Client: The target is the LCCL domain of mouse cysteine-rich secretory protein LCCL domain-containing 1.

Target sequence: MSQIVSCEVRLRDQCKGTTCNRYECPAGCLDSKAKVIGSVHYEMQSSICRAAIHYGIIDNEGGWVDVTRQGRKHYFIKSNRNGIQTIGKYHSANSF

Starting nanobody, numbered sequentially along the chain: EVQLVESGGGLVQPGGSLTLSCAASGFEFSSYRMAWYRQAPGKKRELVAGISSLGQTVYDDSVKGRFTISRDNAKNSVYLQMNSLRAEDTAVYYCARYHLSVDGKLIGVWGQGTLVTVSS

Predicted complex (target, then binder):
Amino acid sequence: MSQIVSCEVRLRDQCKGTTCNRYECPAGCLDSKAKVIGSVHYEMQSSICRAAIHYGIIDNEGGWVDVTRQGRKHYFIKSNRNGIQTIGKYHSANSF
Amino acid sequence: EVQLVESGGGLVQPGGSLTLSCAASGFEFSSYRMAWYRQAPGKKRELVAGISSLGQTVYDDSVKGRFTISRDNAKNSVYLQMNSLRAEDTAVYYCARYHLSVDGKLIGVWGQGTLVTVSS
Repeated sequence: MSQIVSCEVRLRDQCKGTTCNRYECPAGCLDSKAKVIGSVHYEMQSSICRAAIHYGIIDNEGGWVDVTRQGRKHYFIKSNRNGIQTIGKYHSANSF
Repeated sequence: EVQLVESGGGLVQPGGSLTLSCAASGFEFSSYRMAWYRQAPGKKRELVAGISSLGQTVYDDSVKGRFTISRDNAKNSVYLQMNSLRAEDTAVYYCARYHLSVDGKLIGVWGQGTLVTVSS
């Protein structure tokens, strides 16, 4: 069963282990200011729903997001995709 | 103006198959998540399967591997392929336009339902 999250909820707050829940995102997360760090791989402090829009697995109508943690990455590249401008980070952090 | 019309229900033997169809009108179909729910006698209406505007799918655990939801945006239609049917799948099946608002409230538009009966 999926876990409903708001546009501002970060993965860091919802998933502490290696296996995360399936999350359900509402419509309208393009209007949120919640940050997204990275592209393709996202830093754990990123909004689940806004990262999912940036990646392209949901749009502004929302949807369901399966998350797999990807371990530590050395850097996170900023980009603008699907209406979301992300932030870059150039030192190691956990990712998804 | 918004209409969802289900079809394809009927009586089927255990192990059989049915395909449910839902014809949608009165809204921009391709922009919405769609879902199938079911309600058995004496039970709450429950999500069976959902499909997002981008084609993501979700399934209730009781139907995973047996049911497949799909959509055809050119025909404004959503489908539920039901295989390996069991008696516990007996229910009225409803097509729904699915919308989860930013405040967490589910706002759905429902069809009238189509009855599926699985019995020997």

Consultant: The structures and outcomes I describe are computed predictions, plausible but untested by experiment.

Client: The first mutant changes the binder's tyrosine 98 to arginine and valine 102 to proline, both in CDR3. What happens?

Consultant: Predicted affinity rises sharply, and this becomes the running best. Tyr98 hydrogen bonds to the target's Glu24, whereas the positively charged Arg98 forms a salt bridge with it. Val102 rests against target Gly28, while Pro102 makes a backbone hydrogen bond with target Cys7. Charge pairing and a stiffer loop may both help, but their shares can't be separated.

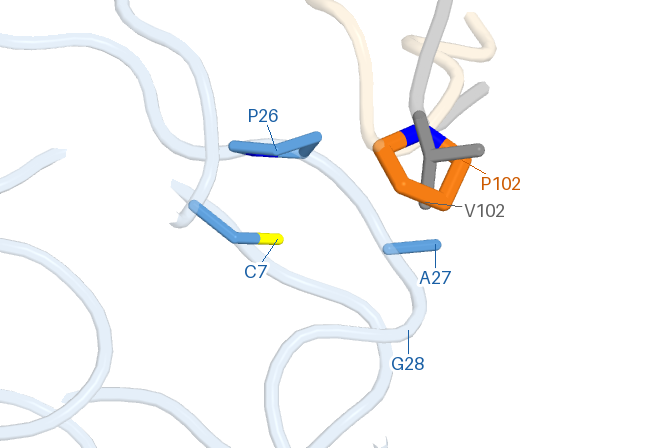
Valine 102 to proline, with the old side chain gray, the new one orange, and target Cys7, Pro26, Ala27 and Gly28 blue. Here and below, any dashes link polar atoms that lie close in one sampled model; the text follows the consensus of the predictions, so the two can differ.

Client: What about glutamine 56 to tyrosine in CDR2, with arginine 98 to tyrosine?

Consultant: That mutant is a far poorer predicted binder. In the running best, Gln56 hydrogen bonds to the target backbone at Ile57 and Trp64, and Arg98 pairs with target Glu24. Giving up both may be costly, but the mutant can't be placed reliably, so its contacts are unknown.

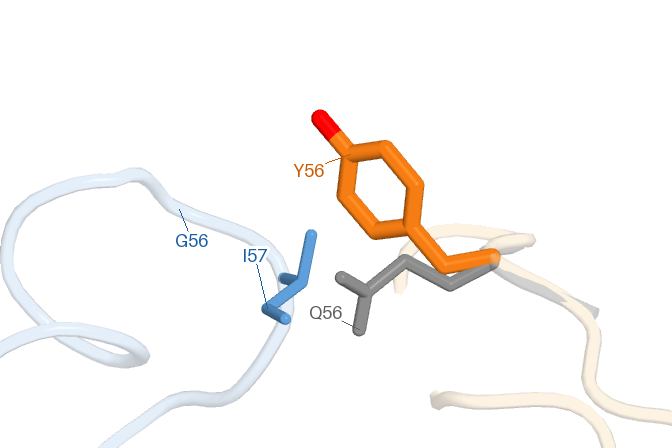
Glutamine 56 to tyrosine near target Gly56 and Ile57, with the old binder overlaid on the new pose.

Client: And isoleucine 51 to tyrosine with tyrosine 59 to leucine, both in CDR2?

Consultant: Predicted affinity is essentially unchanged, so neither is kept. Before and after, position 51 only grazes target Trp64, and position 59 target Met1, which may explain the tolerance. Nearby, binder Gln56 trades its hydrogen bond to target Ile57 for packing against Trp64.

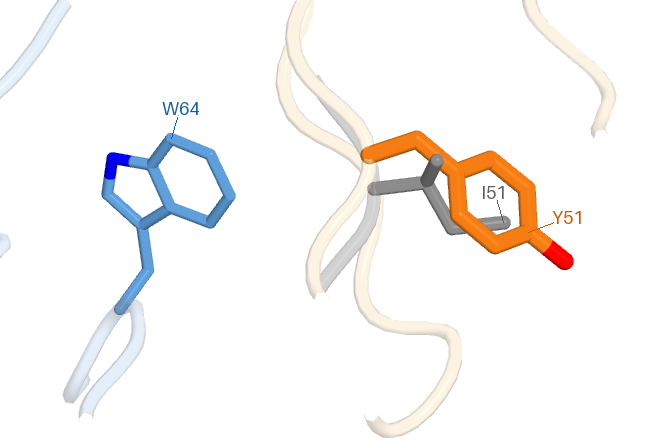
Isoleucine 51 to tyrosine beside target Trp64.

Client: How does valine 58 to aspartate in CDR2 fare, with aspartate 103 to serine in CDR3?

Consultant: It underperforms in silico. Val58 lies against target Met1, Arg22 and Trp64. Asp58 keeps the latter two contacts and adds a salt bridge to Arg22 and hydrogen bonds to target Ser2. Position 103 hardly reaches target Ser6 either way. These contacts don't explain the decline, though stripping water from a carboxylate may cost more than the new bonds repay.

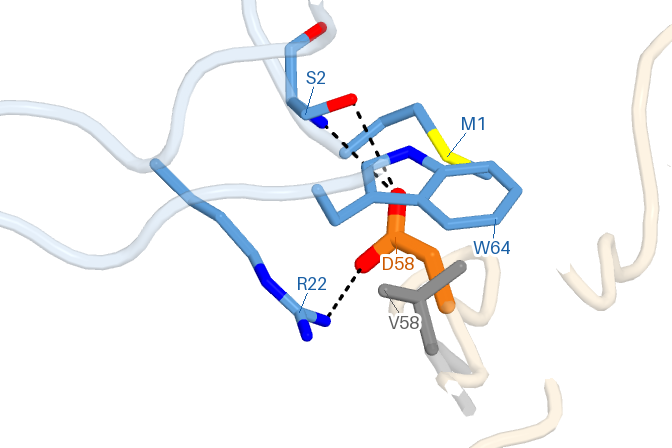
Valine 58 to aspartate among target Met1, Ser2, Arg22 and Trp64.

Client: Suppose the replacements are arginine 33 to phenylalanine, in CDR1, and valine 58 to glycine?

Consultant: Predicted affinity falls steeply, and no dependable binding arrangement emerges. Arg33 forms a salt bridge with target Glu24, hydrogen bonds to the backbone of Cys25 and Glu61, and leans on Gly62 and Trp64. Phenylalanine can't supply those polar bonds, and glycine has no side chain to cover valine's patch. Either loss could matter.

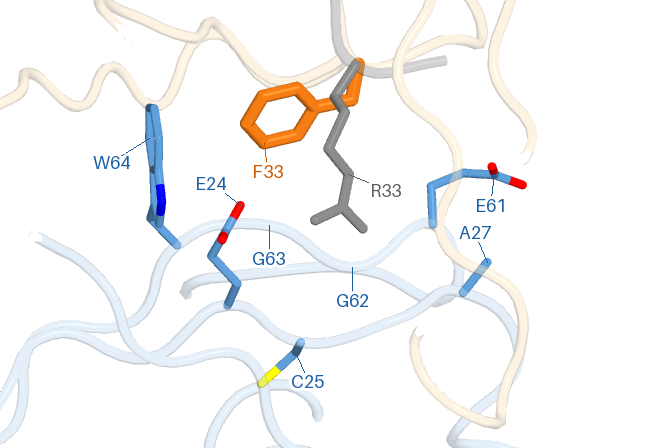
Arginine 33 to phenylalanine, with target residues including Glu24, Cys25, Glu61 and Trp64.

Client: What about arginine 33 to isoleucine, with leucine 100 to valine in CDR3?

Consultant: This is a poorer predicted binder. Ile33 retains only the contact with target Trp64. Val100 behaves like leucine, nestling against target Ile4, Glu24 and Pro26 and keeping a backbone hydrogen bond with Ala27. The contacts point toward position 33, although the pair doesn't isolate it.

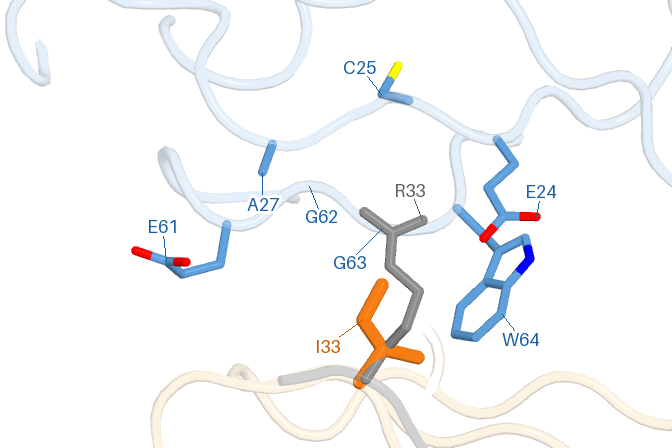
Arginine 33 to isoleucine, with target residues including Glu24, Glu61 and Trp64.

Client: And arginine 33 to asparagine alone?

Consultant: Predicted affinity falls. The shorter, neutral Asn33 merely brushes target Glu61, Gly62 and Gly63. Binder Ser53 and His99 gain hydrogen bonds to target Asp59 and Glu61, respectively, without making up the difference. Polarity alone seems insufficient at this acidic patch, which probably calls for arginine's reach and charge.

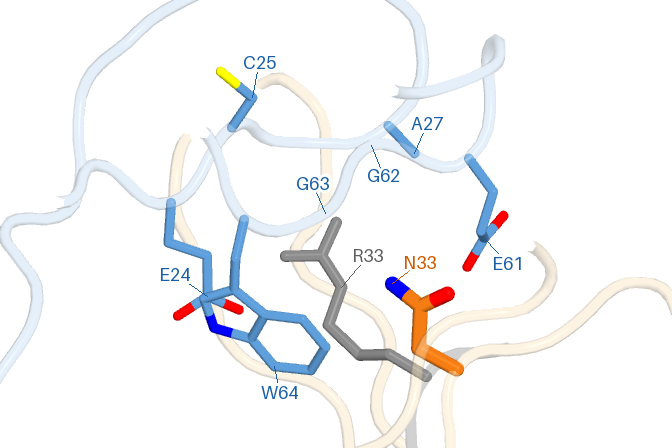
Arginine 33 to asparagine, with target residues including Glu24, Glu61, Gly62 and Gly63.

Client: What comes of glutamine 56 to asparagine plus valine 58 to aspartate?

Consultant: The mutant underperforms badly in silico, and its position on the target is uncertain. Asparagine is one carbon shorter and may miss the target backbone that Gln56 reaches, while aspartate again puts a charge where valine makes nonpolar contacts. Both explanations are inferences.

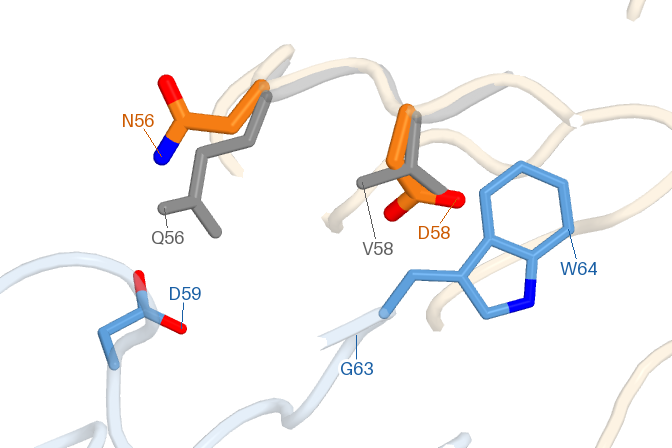
Valine 58 to aspartate and glutamine 56 to asparagine, with target Asp59, Gly63 and Trp64 and the old binder overlaid on the new pose.

Client: How about glutamine 56 to leucine plus valine 58 to tyrosine?

Consultant: This one outperforms the running best in silico, so both replacements carry forward. Leu56 exchanges glutamine's hydrogen bonds for hydrophobic contact with target Ile57. Tyr58 covers target Met1, Arg22 and Trp64, as valine does, and extends to Ser2. An aromatic ring plausibly suits the flat faces of arginine and tryptophan, though neither replacement can take sole credit.

Elsewhere, target Arg22 gains a hydrogen bond with the backbone of binder Tyr59 and a salt bridge with binder Asp61. Binder Ser53 also picks up a hydrogen bond to target Asp59.

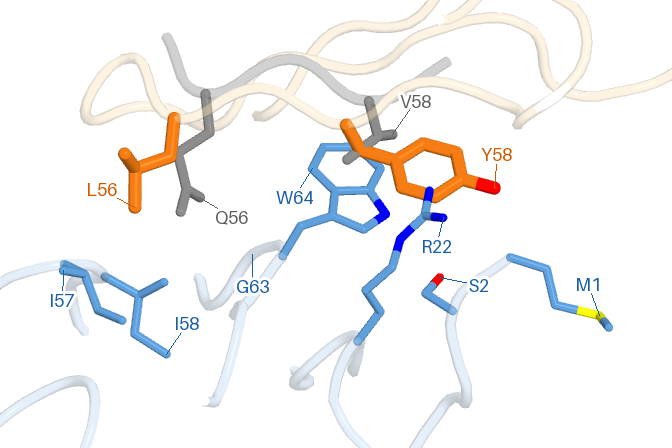
Valine 58 to tyrosine and glutamine 56 to leucine, with target residues including Met1, Ser2, Arg22, Ile57 and Trp64.

Client: On that background, what do leucine 54 to tyrosine and tyrosine 59 to histidine do in CDR2?

Consultant: Predicted affinity falls a long way. Leu54 sits against target Ile58 and Asp59, whereas Tyr54 contacts Ile57 and Ile58 and hydrogen bonds to the Ile57 backbone. His59 loses the backbone hydrogen bond to target Arg22. Binder Ser53 and Leu56 also let go of target Asp59 and Ile57, so the pair may unsettle the fit of the whole loop.

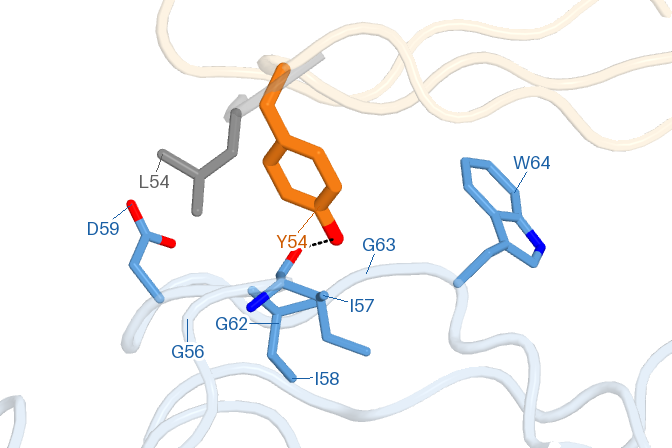
Leucine 54 to tyrosine, with target residues including Ile57, Ile58 and Asp59.

Client: And serine 52 to alanine with serine 53 to valine, in the same loop?

Consultant: The result is a poorer predicted binder. Position 52 stays at the fringe of target Gly62, Gly63 and Trp64. Val53 touches target Glu61 but lacks the hydroxyl that bonds to target Asp59, and binder Leu56 loses contact with target Ile57. A nonpolar side chain may be ill suited beside those two acids.

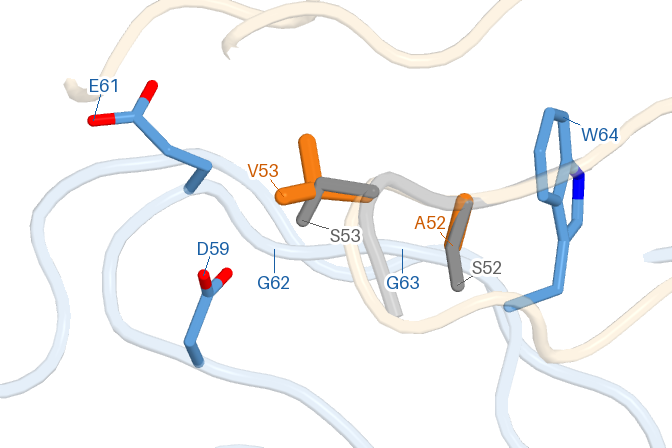
Serine 52 to alanine and serine 53 to valine, with target residues including Asp59, Glu61 and Trp64.

Client: What if serine 53 to valine comes with histidine 99 to arginine, in CDR3?

Consultant: It also underperforms in silico. Arg99 makes a salt bridge with target Glu61, which histidine scarcely reaches. However, Val53 presses against target Asp59 without serine's hydrogen bond, and binder Tyr58 loses contact with target Arg22. The shared valine is a suspect in both mutants, but neither isolates it.

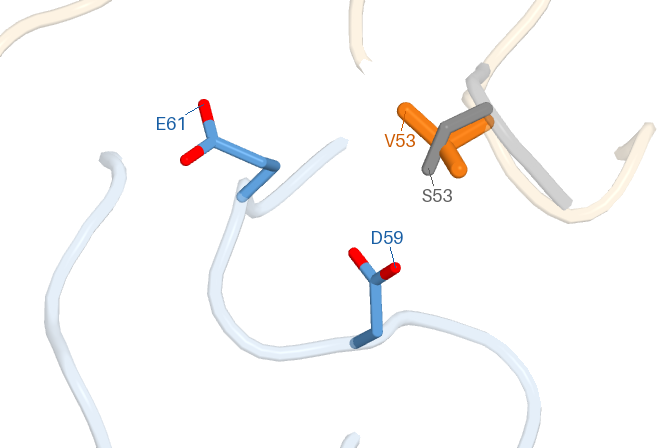
Serine 53 to valine beside target Asp59 and Glu61.

Client: How does arginine 33 to isoleucine fare with serine 101 to aspartate, in CDR3?

Consultant: It is a much poorer predicted binder, with no trustworthy placement on the target. Isoleucine can't reproduce Arg33's salt bridge or hydrogen bonds. Ser101 only skims target Pro26 and Ala27, but adding a negative charge while removing a positive one may compound the loss against an acidic surface.

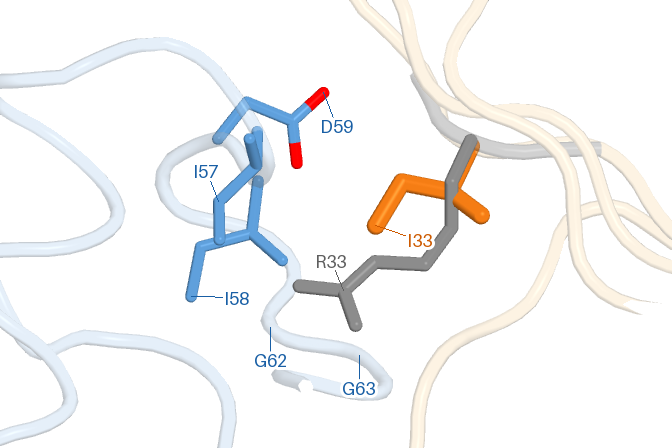
Arginine 33 to isoleucine, with target residues including Ile57, Asp59 and Gly62 and the old binder overlaid on the new pose.

Client: What about the binder's tyrosine 59 to aspartate alone?

Consultant: Predicted affinity rises slightly, making this the running best. The binder's new Asp59 keeps the backbone hydrogen bond to target Arg22 and adds a salt bridge with it. That charge pairing probably accounts for the small gain.

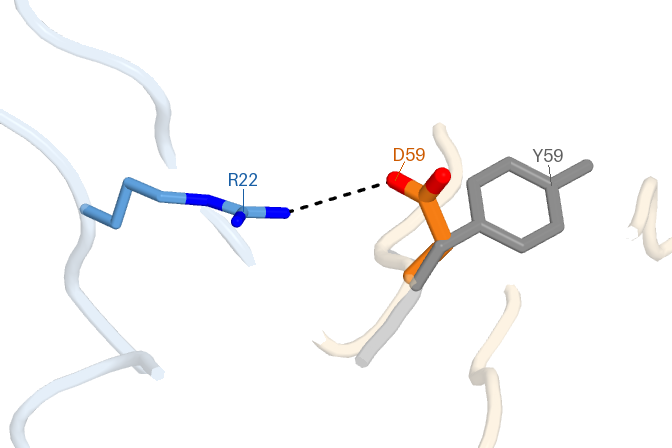
Tyrosine 59 to aspartate beside target Arg22.

Client: And arginine 33 to isoleucine with tyrosine 58 to aspartate?

Consultant: Predicted affinity falls sharply, and the complex is too uncertain to read contacts from. In the running best, Arg33 forms salt bridges with both target Glu24 and Glu61, while Tyr58 spans target Met1, Ser2, Arg22 and Trp64. The mutant probably removes two anchors at once.

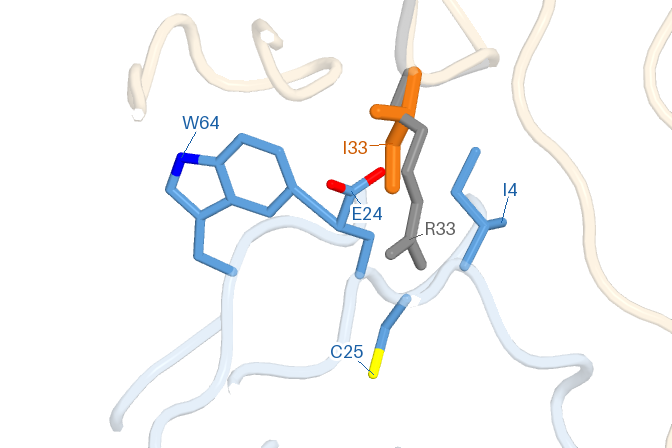
Arginine 33 to isoleucine, with target Ile4, Glu24, Cys25 and Trp64 and the old binder overlaid on the new pose.

Client: Which design is best overall?

Consultant: The one combining glutamine 56 to leucine, valine 58 to tyrosine, tyrosine 59 to aspartate, tyrosine 98 to arginine and valine 102 to proline. It is a far better predicted binder than the starting nanobody, with moderate confidence in its modelled interface.

Its sequence: EVQLVESGGGLVQPGGSLTLSCAASGFEFSSYRMAWYRQAPGKKRELVAGISSLGLTYDDDSVKGRFTISRDNAKNSVYLQMNSLRAEDTAVYYCARRHLSPDGKLIGVWGQGTLVTVSS

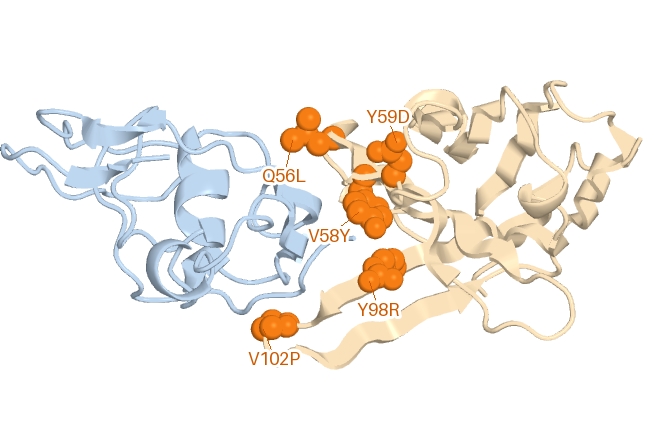
The whole final complex, with the target pale blue, the binder pale orange and side chains that differ from the start as orange spheres.

Client: So what does this target want from a binder?

Consultant: The predictions favor long, positive side chains facing target Glu24: Arg33, which has the clearest support and also reaches Glu61, and Arg98, which arrives together with Pro102. Opposite target Arg22 they favor acids, the binder's Asp59 and Asp61.

Around those charges they favor hydrophobic or aromatic packing, with Leu54 and Leu56 on target Ile58 and Ile57, Tyr58 across target Arg22 and Trp64, and Leu100 on target Ile4 and Pro26. A small hydrogen bond donor at position 53 appears to suit target Asp59.

They argue against removing Arg33 and, on evidence from paired replacements only, against aspartate or glycine at 58, valine at 53 and tyrosine at 54. An added salt bridge doesn't guarantee higher predicted affinity, and seems most useful when the surrounding contacts stay intact.